# Editing an antibody Fv against a Met10+ like methyltransferase

The target was a Met10+ like methyltransferase from Methanomicrobia, possibly a single domain of it.

Target sequence: MFDRAVVPIPYGKDEILDSISPIVKPGGAIHFYTFKKRHQIDGLIQEFEEKGLAVEFHRRCGNVAPGVSRWAFDLVKF

Starting Fv: VH: EVQLVESGAEVKKPGSSVKVSCKASGGSSSSYSITWVRQAPGQGLEWVGGFRLRIGYANYAQKFQGRVTITADESTSTAYMELTSLTSEDTAVYYCARRDKDRIHVFYPWGQGTLVTVSS VL: DIQLTQSPSSLSASVGDRVTITCQASQDIDDFLNWYQQKPGKAPNLLIYDATKLQTGVPSRFRGSGSGTDFTFTISSLQPEDIATYYCQQSVMMRATFGQGTRLEIK

Computed backbone of the complex, before any changes:
């Protein structure tokens, strides 16, 4: 079990969280990156919460295509 | 449509505790997240902590760590904030607010506020 | 930690005036900024979310603009019922941060 994970997904791999979350300790951090449009962010945060991951912070950290950005999420497993 | 109704005003002595309730009515179940914000007389808004009922997760501002506990009872659609070791600096109106389900960290609606007065 | 600085801290204006309030964030927060109105003796009430979007039921004289670090809240024609304190709030962090507030009075 790990205290921290970094998931630098470059493209379309949100489902990898189902594989990573079980190996992170409760209270452990997950730094998750994904490619999303702005309007998808609120729904994605709800999805993380349903998986037992609290979103403590999020930010846009780069553009990858028209309307699509790289987003960073600081998640805490509970 | 959803309304948040808070418990009544309280007068407390220094060193005691207070527990404020926030009941959701006129709407759906208590699957919503509840946040607590306080306002000292003549001051601005200060975040105390938040609770995500469905996942049982609470987060607190550092200045309240160890003195505040936020809980909820899903069966009664009621959230609670308990603050211990009160001082006169804790005199404030304590608001609950719902985090909107469709909008990240947008707070709507708000409860009417609970005045907590701490005096000897 | 994200700090929000509002300007001005207070102002007084006449009915019908255009009122402008600014909020500056200590770092880039995209459009994740909300505006609340708090009338005397009342709870805060949401006016604008995501920097520019008007909450349902809010009069169209209220407008938000900006992105990144610099945000503006405007009342196009001040009404007597707009006497209140106005707060900005960032929504990028679970830990909410509010501006210090802008107290608006009507002459």
């Amino acid at each position: 079990m790990f205290d921290r994970a970094v998931v630098p997904i470059p493209y379309g791999k949100d489902e990898i969280l189902d594989s990573i979350s079980p190996i992170v300790k409760p209270g452990g951090a997950i730094h998750f990156y994904t490619f999303k449009k702005r309007h998808q962010i609120d729904g994605l945060i709800q999805e993380f919460e349903e998986k037992g991951l609290a979103v403590e912070f999020h930010r846009r950290c780069g553009n990858v295509a028209p309307g699509v950005s790289r987003w960073a999420f600081d998640l805490v497993k509970f | 449509e959803v309304q948040l109704v808070e418990s009544g005003a309280e007068v407390k002595k220094p060193g005691s505790s207070v527990k404020v309730s926030c009941k959701a009515s006129g709407g759906s179940s208590s699957s919503y997240s509840i946040t607590w914000v306080r306002q000292a007389p003549g001051q601005g808004l200060e975040w105390v902590g938040g609770f995500r009922l469905r996942i049982g997760y609470a987060n607190y501002a550092q200045k309240f760590q160890g003195r505040v506990t936020i809980t909820a009872d899903e069966s009664t659609s009621t959230a609670y904030m308990e603050l211990t070791s009160l001082t006169s600096e804790d005199t404030a109106v304590y608001y609950c607010a719902r985090r909107d389900k469709d909008r990240i960290h947008v707070f709507y609606p708000w409860g009417q506020g609970t005045l907590v007065t701490v005096s000897s | 930690d994200i700090q929000l600085t509002q300007s001005p801290s207070s102002l007084s204006a006449s009915v019908g005036d255009r009122v402008t309030i600014t909020c500056q964030a200590s770092q880039d927060i995209d459009d994740f900024l909300n505006w609340y109105q708090q009338k005397p003796g009342k709870a805060p009430n949401l006016l604008i979310y995501d920097a520019t979007k008007l909450q349902t039921g809010v009069p169209s004289r209220f407008r938000g603009s900006g992105s990144g670090t610099d945000f503006t809240f405007t009342i196009s024609s001040l009404q007597p019922e707009d006497i209140a304190t106005y707060y900005c709030q960032q929504s990028v962090m679970m830990r909410a941060t509010f501006g210090q507030g802008t107290r608006l009075e009507i002459k």

The site combined an acidic helical face (Asp42, Glu49, Glu50) with a strand running through Ala54, Val55, Glu56, Phe57 and His58. Arg38 and Arg60 added positive charge, and Trp71 and Phe78 offered aromatic surface.

Binder residues carry H: or L: for the heavy or light chain, target residues have no prefix, and numbering is sequential along each chain. Nothing was assayed; all structures and effects on binding were model predictions. A script made each variant from the best design so far, called the template.

## Variant 1: H:R52K, H:N59S, H:R99Y

These edits were predicted to be neutral, and the starting design remained the template. In CDR-H2, H:Lys52 kept the salt bridge to Glu49, while the shorter H:Ser59 lost a hydrogen bond to Glu56. In CDR-H3, H:Tyr99 gave up arginine's salt bridge to Glu49. Neither lost bond appeared essential.

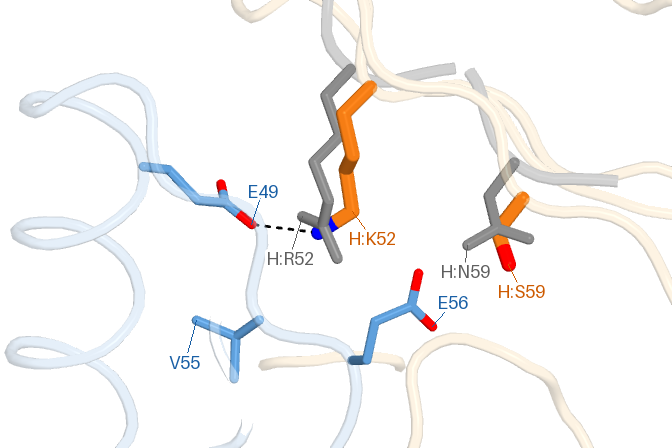
H:R52K and H:N59S near Glu49, Val55 and Glu56, with old side chains gray, new ones orange and target residues blue. In every panel, a dashed line is a polar contact in that particular model; some don't hold up in repeat predictions, and the text doesn't count them.

## Variant 2: H:I55F, L:F32Q, L:V92P

The combination was predicted to be strongly deleterious and could not be placed reliably on the target. In the template, H:Ile55 lay against Phe78, L:Phe32 of CDR-L1 against Arg38, His58 and Trp71, and L:Val92 of CDR-L3 bonded backbone to backbone with His58. Losing the aromatic ring or constraining CDR-L3 with proline may have been responsible.

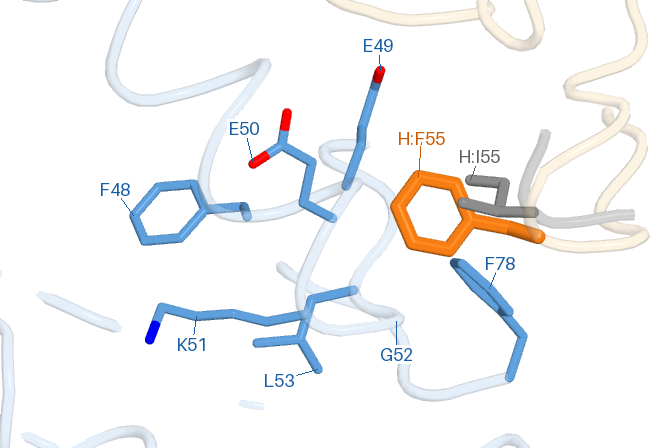
H:I55F near Glu49, Gly52 and Phe78, with the variant laid onto the template's pose.

## Variant 3: H:R103F, L:D30E, L:V92I

The predicted effect was strongly deleterious, with no dependable binding pose. L:Asp30 had formed a salt bridge with Arg60, L:Val92 had rested on Phe57 and His58, and H:Arg103 had lacked a stable partner. Both light-chain edits kept their chemistry but added bulk, so crowding was possible, though the contacts did not establish a cause.

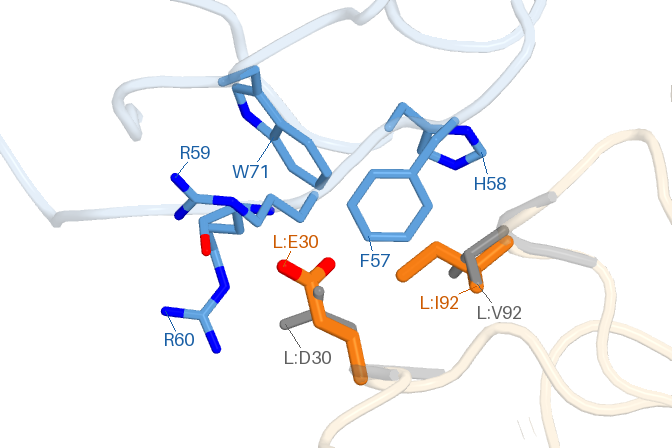
L:V92I and L:D30E near Phe57, His58 and Arg60, superposed on the template's pose.

## Variant 4: H:Y57R, H:R103K, L:V92T

This variant was predicted to be deleterious. H:Tyr57 of CDR-H2 had covered Ala54 and Phe78 and hydrogen-bonded to Glu56, whereas arginine only grazed Phe78. H:Lys103 brushed Asp42. L:Thr92 made no lasting contact, and L:Met94 lost its backbone bond to Glu56. Although H:His105 gained a bond to His58, the hold on the strand appeared looser.

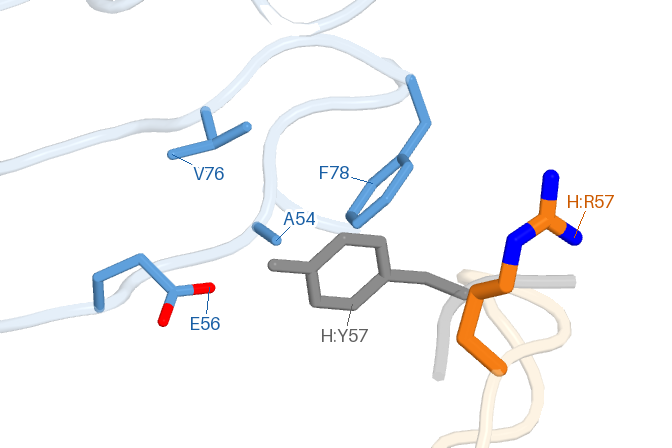
H:Y57R beside Ala54, Glu56, Val76 and Phe78.

## Variant 5: H:R103P, L:D50F, L:M94L

A deleterious effect was predicted for these edits. In CDR-L2, L:Phe50 removed a negative charge close to Asp42 but sacrificed the salt bridge to Arg38. L:Leu94 preserved methionine's contacts with Glu56. H:Pro103 scarcely reached the target, while neighboring H:Asp102 came close to Asp42. Poorer charge pairing was a plausible explanation.

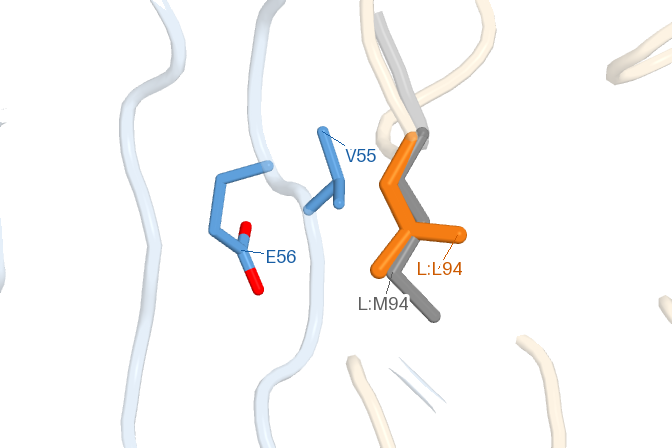
L:M94L beside Val55 and Glu56.

## Variant 6: L:Q27I, L:D31Y, L:F32L

These CDR-L1 edits were predicted to be strongly deleterious and left the pose uncertain. L:Gln27 had been peripheral, but L:Asp31 had paired with Arg38 next to the ring of L:Phe32. Tyrosine lacked the charge and leucine the flat face, so the loop probably no longer complemented Arg38 and its neighbors.

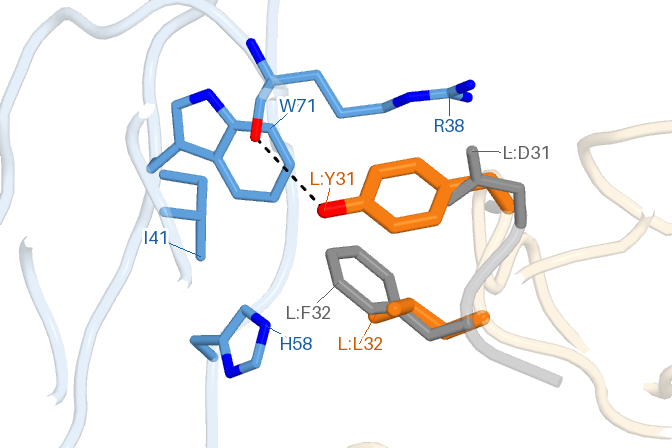
L:F32L and L:D31Y near Arg38, Ile41, His58 and Trp71.

## Variant 7: L:F32D, L:D50E, L:M94R

Here too the prediction was strongly deleterious, and no reliable complex emerged. L:Asp32 put a small charged group where a ring had met His58 and Trp71. L:Glu50 lengthened a partner of Arg38, and L:Arg94 replaced a nonpolar neighbor of Glu56. Every replacement of L:Phe32 had coincided with an unresolved pose, suggesting that the ring mattered, although it was never edited alone.

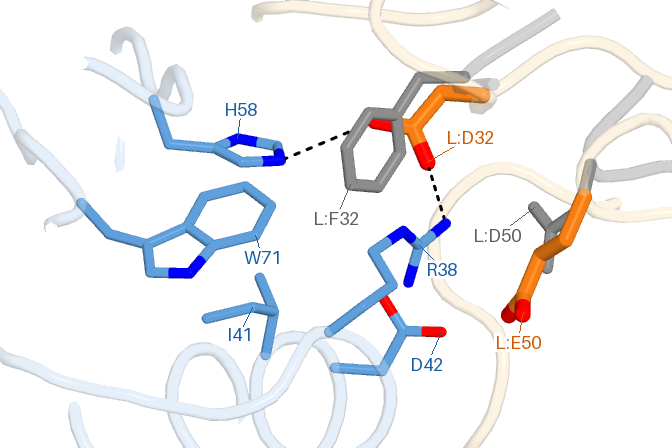
L:F32D and L:D50E near Arg38, Asp42, His58 and Trp71.

## Variant 8: H:R52P, H:D102S, L:D31N

Together, the edits were predicted to be deleterious. H:Pro52 touched Glu49 and Phe78 without arginine's salt bridge, and L:Asn31 exchanged the ionic pairing with Arg38 for a hydrogen bond and packing. H:Ser102 stayed marginal. The lost charges, or proline's constraint on CDR-H2, may have outweighed the new packing.

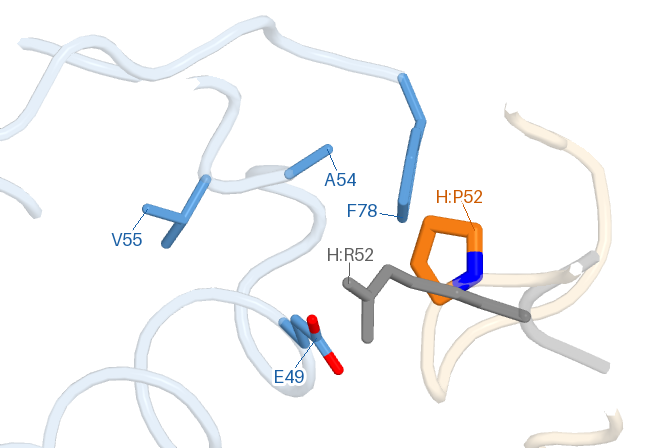
H:R52P among Glu49, Ala54, Val55 and Phe78.

## Variant 9: H:H105R, L:V92T, L:M94L

This set was predicted to be beneficial and became the template. Where H:His105 of CDR-H3 had only skimmed Val55, the longer arginine hydrogen-bonded to that residue's backbone and to His58. L:Thr92 retained valine's backbone bonds and added one from its hydroxyl to the His58 backbone. L:Leu94 kept the Glu56 contacts, and H:Arg52 gained a salt bridge to Glu50.

Both light-chain edits had appeared in deleterious variants, which pointed toward H:Arg105, but their companions had differed and no edit could take sole credit.

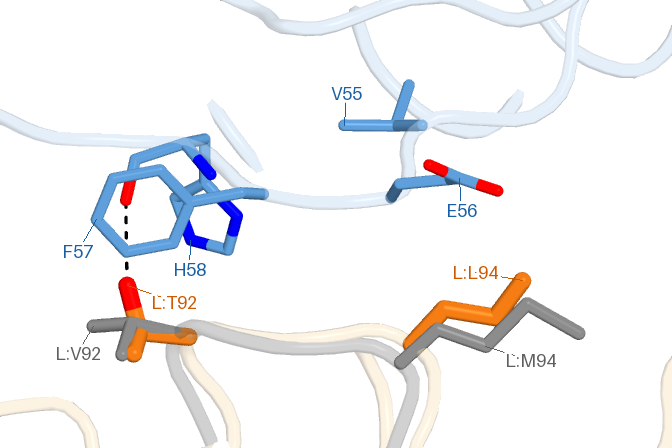
L:V92T and L:M94L along Val55, Glu56, Phe57 and His58.

## Variant 10: H:R52V, H:R103K, L:Q55H

Against the new template, these edits were predicted to be neutral and were not kept. H:Val52 traded salt bridges with Glu49 and Glu50 for packing against Glu49, while H:Ile55 moved from Phe78 to Gly52 and Ala54. H:Lys103 remained peripheral and L:His55 had no stable contact. A positive charge at H:52 therefore seemed dispensable.

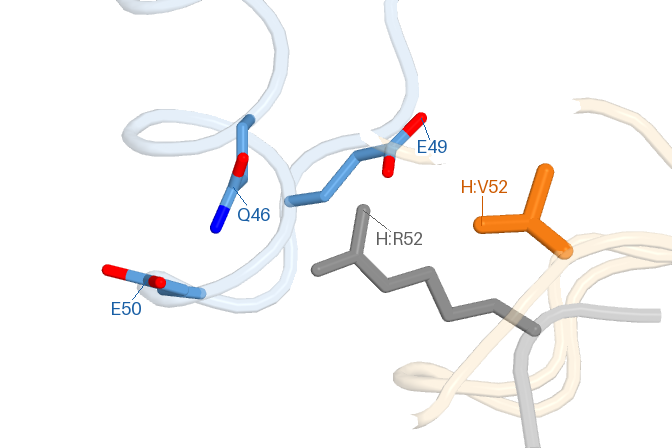
H:R52V near Gln46, Glu49 and Glu50.

## Variant 11: L:D30F, L:T92Q, L:M93I

The model predicted a strongly deleterious result. L:Phe30 spread across Arg38, Arg60 and Trp71 but could not replace aspartate's salt bridge to Arg60. L:Gln92 lost threonine's bonds to the His58 backbone, while L:Ile93 stayed against Phe57. The extra packing apparently did not compensate for those polar interactions.

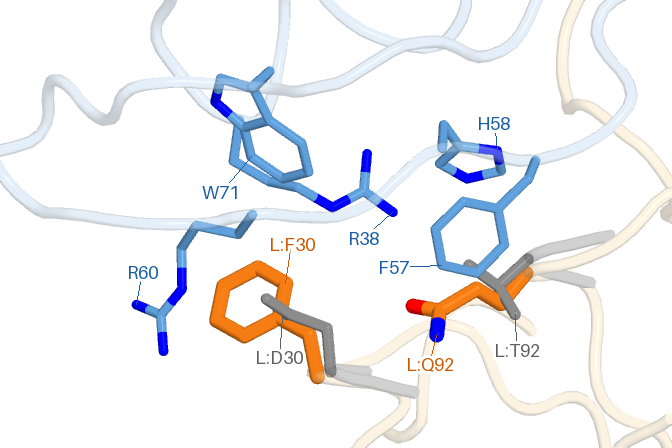
L:T92Q and L:D30F near Arg38, Phe57, His58, Arg60 and Trp71.

## Variant 12: H:Y57R, H:D102Y, L:L94F

This combination was also predicted to be strongly deleterious. H:Arg57 abandoned tyrosine's contacts with Ala54 and Phe78, and H:Tyr102 remained at the margin. L:Phe94 leaned on Val55 instead of bonding to the Glu56 backbone. Bonds from L:Thr92 and H:Arg105 to the target backbone were lost as well, suggesting disruption along the whole strand.

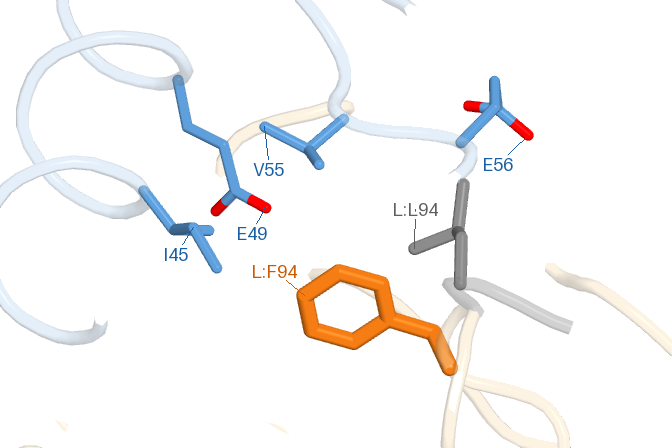
L:L94F near Ile45, Glu49, Val55 and Glu56.

## Variant 13: H:R103N, H:I104K, H:R105V

For these CDR-H3 edits, the prediction was strongly deleterious. H:Asn103 gained contact with Glu49, and H:Lys104 formed a salt bridge with Asp42 but left Ile45. H:Val105, short and nonpolar, lost arginine's bonds to Val55 and His58. Those losses probably outweighed the new charge pair.

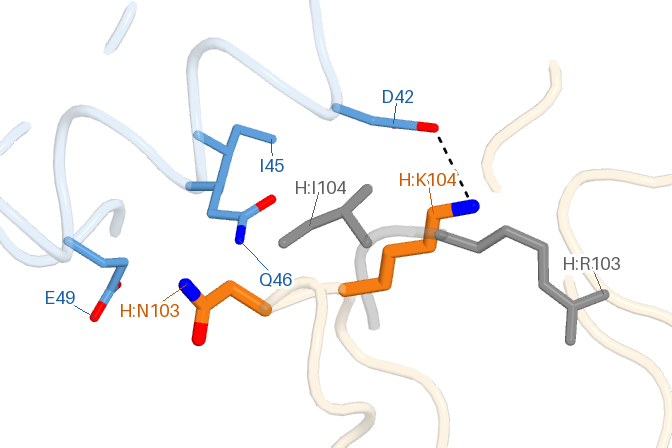
H:I104K and H:R103N facing Asp42, Ile45, Gln46 and Glu49.

## Variant 14: H:R52I, H:R54K, H:I104T

These edits were predicted to be beneficial, and all were carried into the template. H:Thr104 kept isoleucine's contact with Ile45 and hydrogen-bonded to Asp42 through both side chain and backbone. Its methyl and hydroxyl groups seemed suited to this mixed surface. H:Ile52 gave up its salt bridges to lie against Glu49, while H:Lys54 maintained the bridge to Glu50 and added packing there. H:Ile55 shifted from Phe78 to Gly52 and Ala54. The individual contributions were not separated.

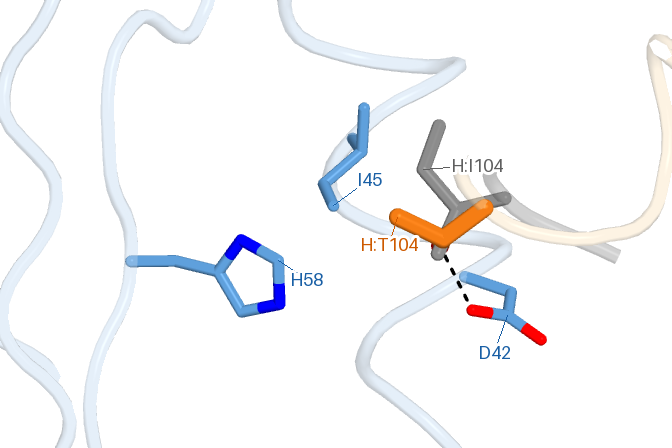
H:I104T beside Asp42, Ile45 and His58.

## Variant 15: H:Y57R, H:R103K, L:S91G

The variant was predicted to be strongly deleterious and was discarded. H:Arg57 retained contact with Phe78 but lost Ala54, Val76 and the bond to Glu56. H:Lys103 still only brushed Asp42, and L:Gly91 lost serine's faint contact with His58. The pose shifted, with H:Arg105 leaving the strand for Asp42, close to the like-charged Arg38. Every variant containing H:Y57R had fared poorly, suggesting that tyrosine helped seat the heavy chain.

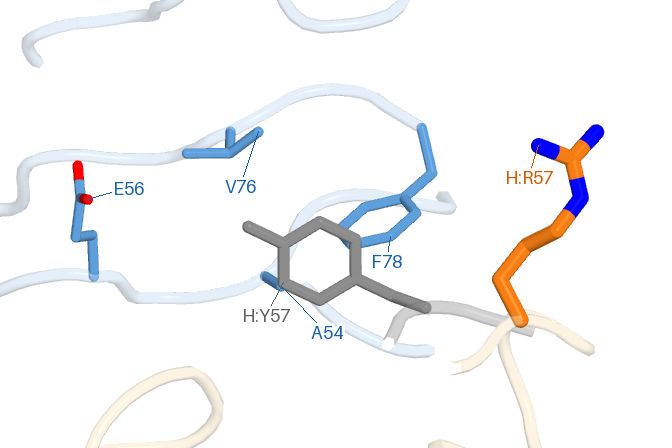
H:Y57R near Ala54, Glu56, Val76 and Phe78.

## The resulting design and the target's preferences

Variant 14 was the best design by prediction, carrying H:R52I, H:R54K, H:I104T, H:H105R, L:V92T and L:M94L.

Final Fv: VH: EVQLVESGAEVKKPGSSVKVSCKASGGSSSSYSITWVRQAPGQGLEWVGGFILKIGYANYAQKFQGRVTITADESTSTAYMELTSLTSEDTAVYYCARRDKDRTRVFYPWGQGTLVTVSS VL: DIQLTQSPSSLSASVGDRVTITCQASQDIDDFLNWYQQKPGKAPNLLIYDATKLQTGVPSRFRGSGSGTDFTFTISSLQPEDIATYYCQQSTMLRATFGQGTRLEIK

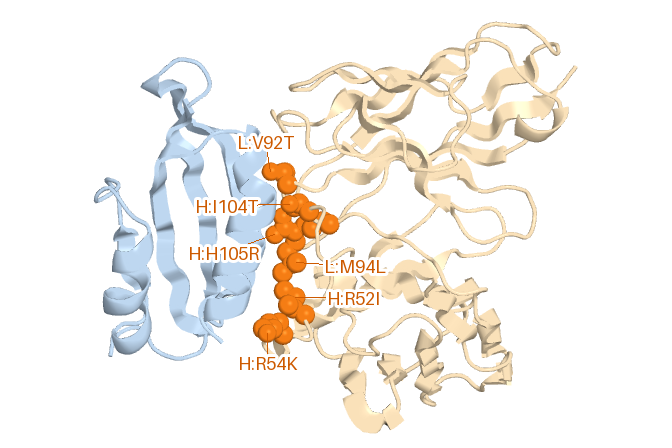
The final complex, with the target pale blue, the binder pale orange and side chains that differ from the start as orange spheres.

Because edits came in groups, preferences at single positions remained inferences. Along the strand, the predictions favored hydrogen bonds to the target backbone: arginine at H:105 reaching Val55, threonine at L:92 meeting His58, and leucine or methionine at L:94 pairing through its own backbone with Glu56. They also favored aromatic rings on either side, with H:Tyr57 over Ala54 and Phe78 and L:Phe32 against Arg38, His58 and Trp71.

The preferred charges were aspartates at L:30, L:31 and L:50 facing Arg60 and Arg38, and a basic residue at H:54 facing Glu50. On the helix, the best design placed a small polar threonine at H:104, while H:52 accepted basic or branched nonpolar side chains.

The predictions argued against replacing either aromatic ring, removing the light-chain acids, introducing proline at the tested loop positions, enlarging L:92, or gaining packing at the expense of backbone bonds to the strand.